Designing a minibinder for a Leptospira phosphatase

The target is a Ser/Thr phosphatase family protein from Leptospira.

Target sequence: MRILAVGDIHGRNIWKKINFDDYDKLIFLGDYLDSHRLSNQEILFNLEELVNLQNKRSNVEFLIGNHDLQYTDEDFAFLVSGFRESYQKEASELLTLLKWKFAVEIDEVLYTHAGLLNEFYKSITNIHQNIADTINQLGFSEPGIFLITIHPMRGGESEASSSIWCDFRELVMEKEPIPINQVFGHSAREGGMIDWKKGYWRICIDVLTKFNHAYEILDGKEPNVISL

Starting binder: MRYRLLMYVIKFIDKIIKFYGLKDLDKKTKDKLKELKKKAKKRKKDDDDGDELFKQAMEILKIVLRYMRKKKRKKRR

Predicted complex (target, then binder):
């Protein structure tokens, strides 16, 4: 398949420049909410437009980011820095309209918000053979686990972060990776950064602070940059 | 559920209590946490039986997060 992956949005509307008909699928990697610059109205309007996009097109997938998940349940409020109580209700309502999930797996490539560590996966896997199905099943039944499992690099107490908190450095330092190619964001970069480990590539594409770039994955092969 | 994940939840609970200074956390919840920690230490030898302890940890977490939210909302006013 021809896939376009889009990194952390944080209220930005650059995704509107995408020619959606050029791709078999588009995957938004999460973090639609919260910004250092944008107003509540700008952020919420952009998320509403993403909901409208979802309703117009069948080829768009939405992953949940750590900044988003904290708005899905009152129990999760304030767990991620930058939480905006002033739009908490509106953000929660819009997220109920968005058909988000924790992971997507296409052409043997795993898409998550932050990347999947083998140590985290081993701590949650029990039964499922499909990695994305395993992540999503637990994410929907126990979303709190994903939100509180944080490595000290990101301020937590866990030896390995969840797939919405993982710092790219955790993936780089990992000795025994999950044997799957991965696309994720969350770790801000000045360009897509790829790491190869034991024959599997992992790429971080949280680049929209600096570059209007998205990343094409063609038939599960190593990604190419697309200028928007 | 794996023992490691249970211990991550317990550690996070302790961090929230300490970092936010949740002095008004009720005695019943404090006692439940103390008992949970005792059971978690003993369970380290019986890795297959963590689901009940994990459920208890998540319930305690929910209560602790409620106290944290009350404290954060008071500070922002």
């Amino acid at each position: 398949m021809r896939i376009l992956a889009v990194g952390d949005i944080h209220g930005r509307n650059i995704w509107k420049k995408i020619n959606f008909d050029d791709y078999d699928k588009l995957i938004f990697l999460g973090d639609y909410l919260d910004s250092h610059r944008l107003s509540n109205q700008e952020i919420l309007f952009n998320l509403e437009e993403l909901v409208n996009l979802q309703n117009k097109r069948s080829n768009v997938e939405f992953l949940i980011g750590n900044h988003d998940l904290q708005y899905t349940d009152e129990d999760f409020a304030f767990l991620v820095s930058g939480f905006r109580e002033s739009y908490q209700k509106e953000a929660s309502e819009l997220l109920t309209l968005l058909k988000w999930k924790f992971a997507v797996e296409i052409d043997e490539v795993l898409y998550t918000h932050a990347g999947l560590l083998n140590e985290f996966y081993k701590s949650i896997t029990n039964i499922h053979q499909n990695i994305a199905d395993t992540i999503n099943q637990l994410g929907f039944s126990e979303p709190g686990i994903f939100l509180i499992t944080i490595h000290p690099m990101r301020g937590g107490e866990s030896e390995a972060s969840s797939s919405i908190w993982c710092d790219f450095r955790e993936l780089v330092m990992e000795k025994e990776p999950i044997p799957i190619n991965q696309v994720f964001g969350h770790s801000a970069r000045e360009g897509g950064m790829i790491d190869w480990k034991k024959g599997y590539w992992r790429i971080c594409i949280d680049v929209l602070t600096k570059f209007n770039h998205a990343y094409e994955i063609l038939d599960g092969k190593e990604p190419n940059v697309i200028s928007l | 559920m794996r023992y490691r994940l249970l211990m991550y939840v317990i550690k996070f609970i302790d961090k929230i209590i300490k970092f936010y200074g949740l002095k008004d956390l009720d005695k019943k919840t404090k006692d439940k946490l103390k008992e949970l920690k005792k059971k978690a230490k003993k369970r380290k030898k019986d890795d297959d039986d963590g689901d009940e302890l994990f459920k208890q940890a998540m319930e305690i977490l929910k209560i602790v997060l409620r106290y944290m939210r009350k404290k954060k909302r008071k500070k922002r006013r």

All structures and binding effects here are computed predictions, not measurements.

1. Is L5R+K15M predicted to weaken binding? Yes, greatly. In the binder's first helix, Leu5 rests against target Ser123, Ile124 and Ile145. Arginine gains a salt bridge to Glu142 but brings charge beside those isoleucines, a possible cost. Met15 gives up lysine's hydrogen bond to the target's Gly155 backbone. The starting design remains the running best.

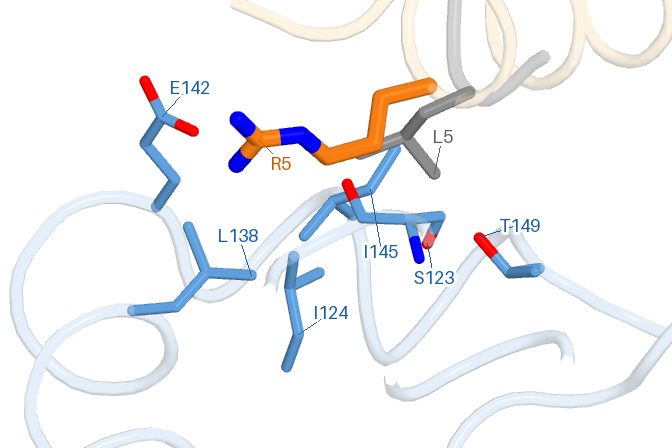
L5R near target Ser123, Ile124, Glu142 and Ile145, with the old side chain gray, the new one orange and target residues blue. Only one of the repeated predictions is pictured each time, with dashes for its possible hydrogen bonds; the description keeps to bonds found in a majority of the models.

2. What does Y8E+F12L do to predicted binding? It impairs it severely, leaving no reliable bound structure. These first-helix rings normally cover two spots: Tyr8 meets target Thr149, Ser158 and Glu159, and Phe12 meets Leu79 and Ile148. Glutamate may be repelled by Glu159, while leucine offers less surface.

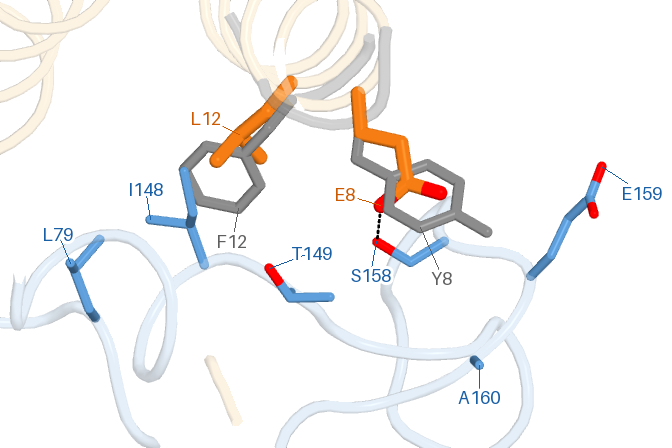
Y8E+F12L with target Leu79, Ile148, Thr149 and Glu159.

3. Is R4K+K11R expected to bind worse? No, better. On the first helix, Lys4 keeps arginine's salt bridge to target Glu119 and adds one to Glu159. Where Lys11 only grazed target Glu157, Arg11 lies against it and hydrogen-bonds to its backbone. Both swaps seem to place positive charge well along an acidic surface, and both are kept.

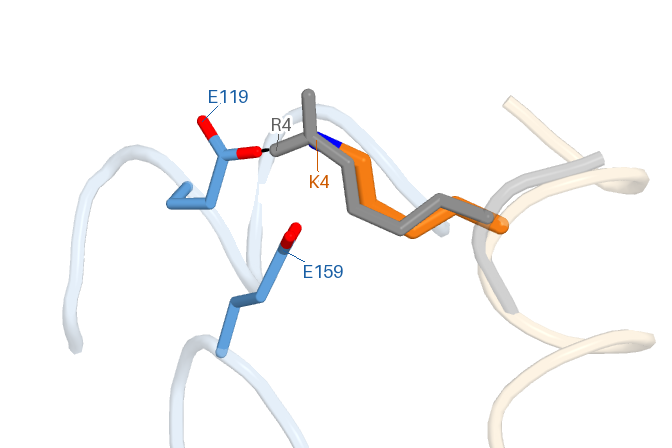
R4K with target Glu119 and Glu159.

4. Y8S+F12Y and the running best should bind about equally: true or false? True, in the prediction. Ser8 retains only tyrosine's contact with target Ser158, and Tyr12 keeps Ile148 but loses Leu79. A new salt bridge from binder Lys15 to target Glu157 may compensate. The mutant is not adopted, but it shows that position 8 can do without a ring.

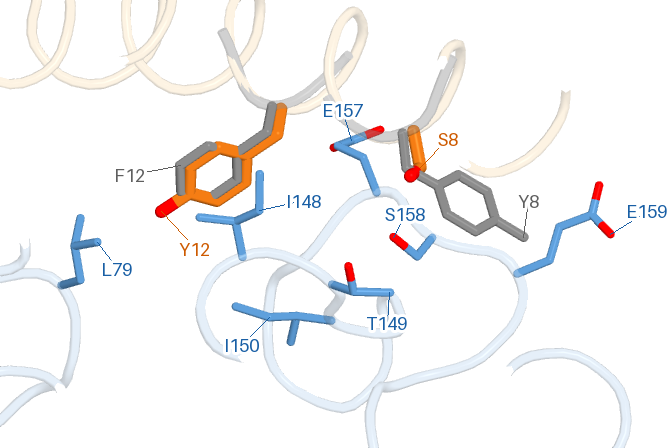
Y8S+F12Y with target Leu79, Ile148, Ser158 and Glu159.

5. L65M+R69D binds better than the running best: agree or disagree? Disagree; it is predicted to be far worse, with no dependable placement on the target. In the binder's third helix, Leu65 touches target Leu79, while Arg69 forms salt bridges and backbone hydrogen bonds with Glu74 and Asp75. Aspartate facing those acids probably repels them, though methionine could share the blame.

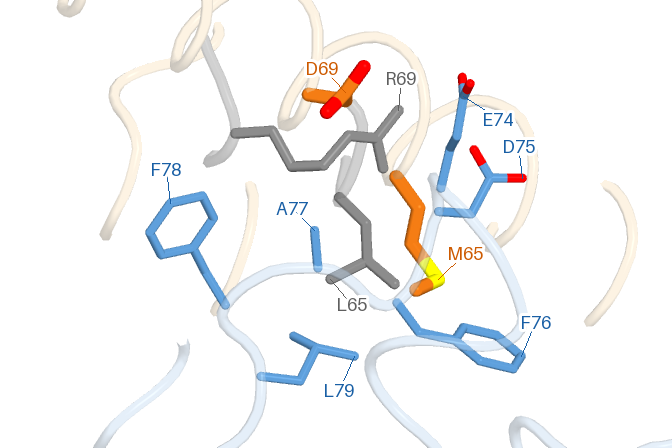
L65M+R69D with target Glu74, Asp75 and Leu79.

6. Is predicted binding preserved in R2Q+K15N? No, it is reduced. In the binder's opening loop, Arg2 hardly reaches target Ser123, whereas Gln2 hydrogen-bonds to the backbone of Lys122 and Ser123. Asn15 trades the Gly155 bond for one to Glu157, and binder Tyr8 shifts from Glu159 toward Ile148. Removing two positive charges near an acidic surface may outweigh the new bonds.

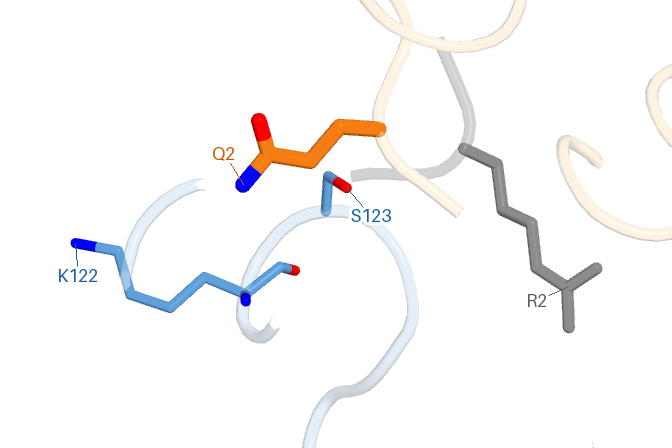
R2Q with target Lys122 and Ser123.

7. Does L5Y+L61H make a weaker binder in the model? Yes, much weaker, and its position on the target becomes uncertain. Leu5 contacts target Ile145, and third-helix Leu61 contacts Ile148. Rigid rings bearing polar groups may fit poorly against these greasy side chains, but either swap could be responsible.

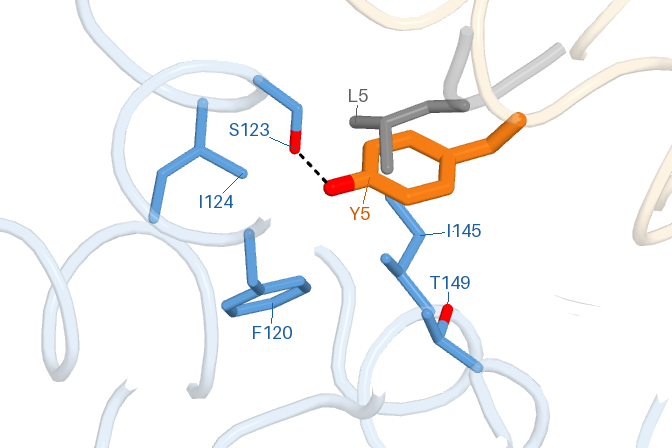
L5Y with target Phe120, Ile124 and Ile145.

8. How does L65F+M68S affect computed binding? It damages it badly, and no convincing complex emerges. Binder Leu65 and Met68 both lean on target Leu79, with Met68 also reaching Phe78. Phenylalanine may crowd this loop while serine leaves it uncovered. Both mutants that replace Leu65 fare poorly, though each carries a second swap.

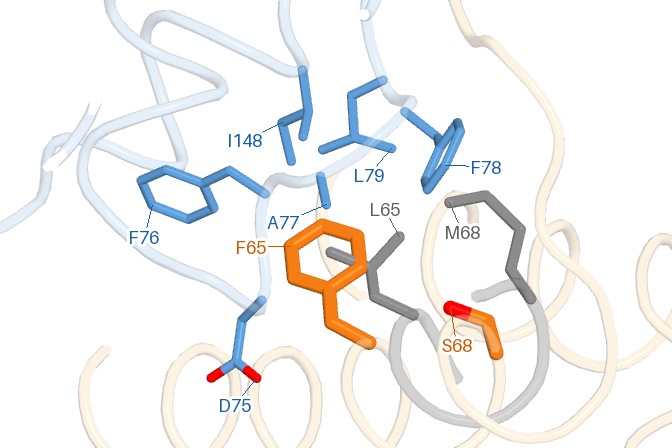
L65F+M68S with target Phe78 and Leu79.

9. Should we expect K62R+M68R to bind worse? No, the prediction improves. On the third helix, Lys62 scarcely meets target Asp75, but Arg62 forms salt bridges to Asp73 and Asp75 and rests against Phe76. Arg68 loses methionine's Leu79 contact, yet stays on Phe78 and hydrogen-bonds to its backbone. Arginine's long stem and charged tip plausibly suit this mixed acidic and aromatic patch. Both swaps join the running best.

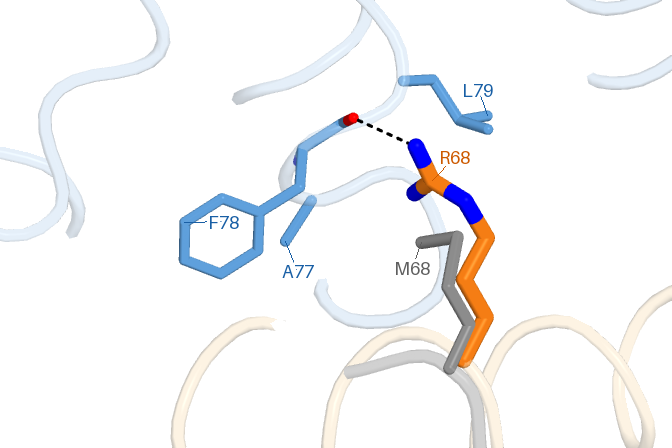
M68R with target Ala77, Phe78 and Leu79.

10. M1G+K72V leaves predicted binding about equal: true or false? False; the mutant is better and becomes the running best. The binder's first residue makes only glancing contact before and after. Third-helix Val72 sits against target Phe78, as lysine did, and binder Leu5 gains contact with target Phe120. A nonpolar neighbor may suit Phe78, but these small changes do not clearly explain the gain.

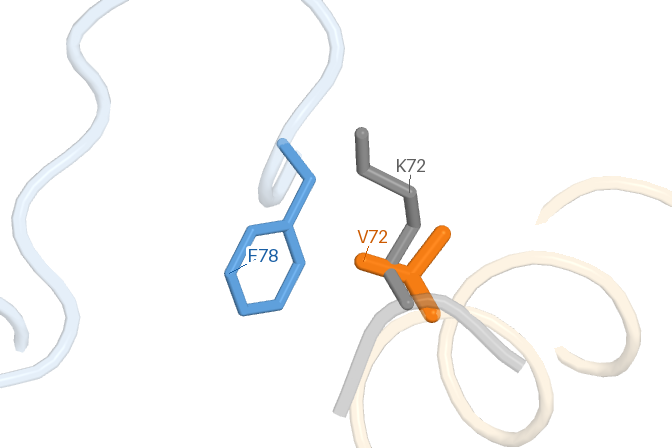
K72V with target Phe78.

11. K15M+L61A beats the running best: agree or disagree? Disagree; predicted binding is about equal, so neither swap is kept. Met15 loses the Gly155 hydrogen bond but lies along target Gly156 and Glu157. Ala61 no longer reaches Ile148, which binder Met58 now touches, perhaps covering for it. Tolerance of K15M here points toward L5R as the problem in the first mutant, although the backgrounds differ.

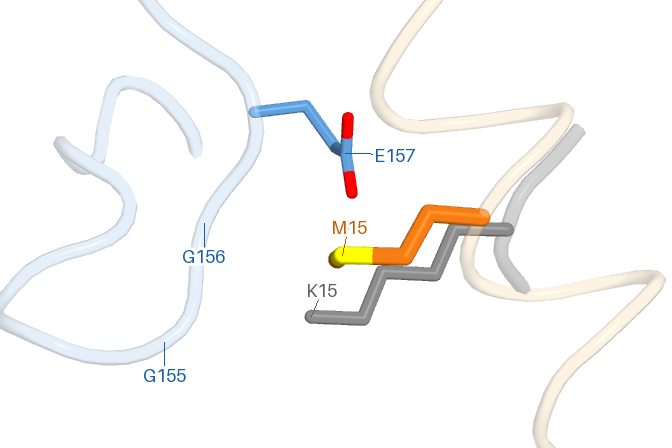
K15M with target Gly155, Gly156 and Glu157.

12. Does predicted binding hold up in R2F+K15M? No, it falls sharply. Phe2, like arginine, only brushes target Ser123, and Met15 again loses the Gly155 bond. Binder Tyr8 and Arg11 lose polar links to target Glu159, though Lys4 gains one. Since K15M was just tolerated, suspicion falls on R2F or the combination; position 2's sparse contacts cannot explain so large a drop.

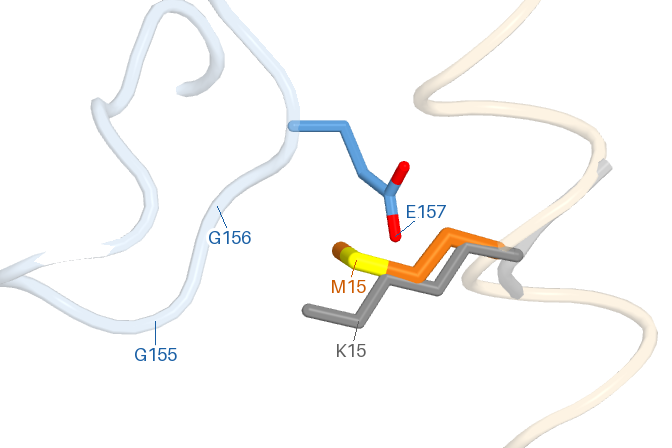
K15M beside the target's Gly155 to Glu157 loop segment.

13. Is Y8K+F54W modelled as a weaker binder? Yes, far weaker, with no trustworthy binding arrangement. Lysine replaces the Tyr8 ring on target Thr149 and Ser158, and tryptophan enlarges third-helix Phe54, which lies against Glu142 and Ile145. Position 8 may dislike either charge despite nearby Glu159, or tryptophan may simply be too bulky.

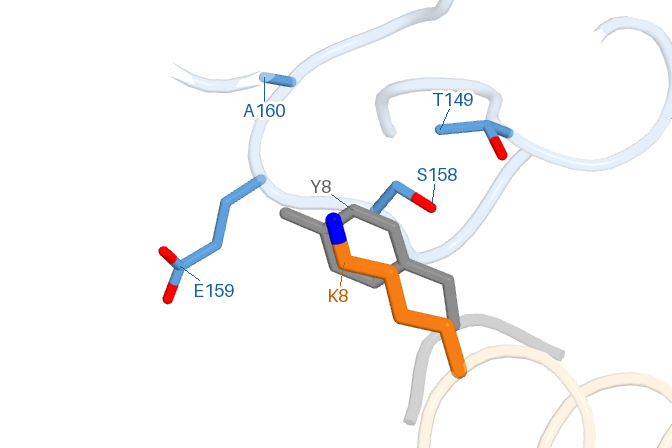
Y8K with target Thr149, Ser158 and Glu159.

14. What does D49L+K55L do to expected binding? It leaves it about unchanged, and the running best stands. Neither third-helix position had a stable target contact. Leu49 still has none, while Leu55 reaches target Glu142, an unpromising partner for a nonpolar group. Binder Leu5 and Val9 meanwhile lose contact with target Phe120 and Ile148, respectively.

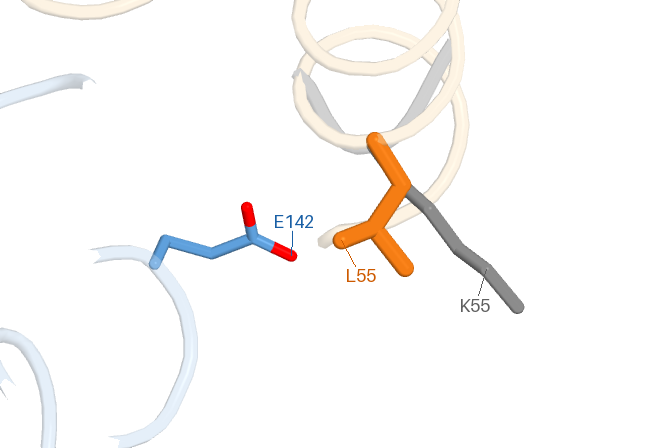
K55L with target Glu142.

15. Is Y8W+R69L predicted to bind worse? No, about equally, and it is not adopted. Trp8 keeps tyrosine's contacts, including the hydrogen bond to target Glu159, and extends to Glu119 and Ser123. Leu69 touches Asp75 and Ala77 but forfeits arginine's salt bridges. A gain may offset a loss; either way, Arg69 is replaceable here, suggesting that R69D risks more through repulsion than through lost bonds.

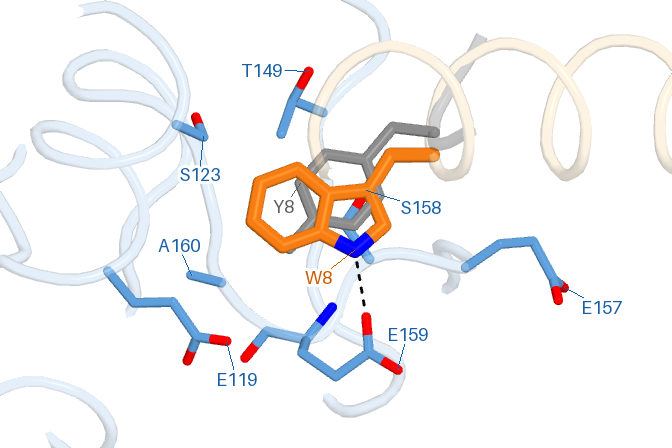
Y8W with target Glu119, Ser123, Thr149 and Glu159.

The best design overall is the tenth mutant, carrying M1G+R4K+K11R+K62R+M68R+K72V. It is predicted to bind far better than the start, with a confidently modelled interface.

Final binder: GRYKLLMYVIRFIDKIIKFYGLKDLDKKTKDKLKELKKKAKKRKKDDDDGDELFKQAMEILRIVLRYRRKKVRKKRR

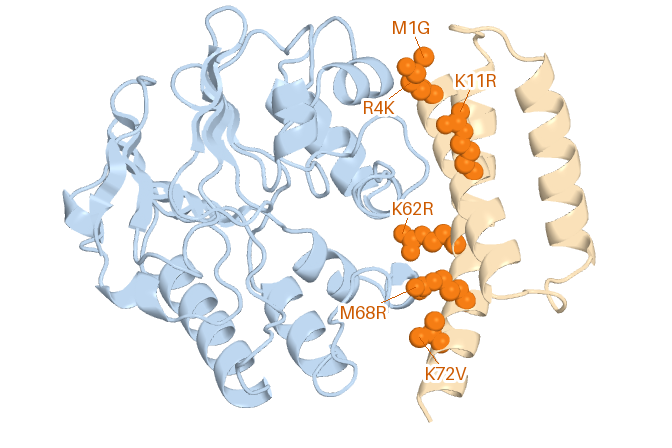
The whole final complex, with the target pale blue, the binder pale orange and side chains that differ from the start as orange spheres.

What does this target want? The predictions favor a nonpolar center flanked by positive charge. Binder Leu5, Val9, Phe12, Phe54, Met58 and Leu61 cover the patch around target Ile145 and Ile148, while Leu65 meets Leu79 and Val72 meets Phe78. Position 8 takes an uncharged side chain able to hydrogen-bond.

On one flank, binder Lys4, Arg11 and Lys15 face target Glu119, Glu157 and Glu159. On the other, arginines at 62, 66, 69, 73 and 76 pair with target Asp73, Glu74, Asp75 and Glu85, and Arg68 bonds to the neighboring backbone.

The predictions argue against an acid at 69, charge at 5 or 8, rings at 5, 61 or 65, a larger ring at 54, and replacing Arg2. Because every swap came with a partner, these cautions remain inferences.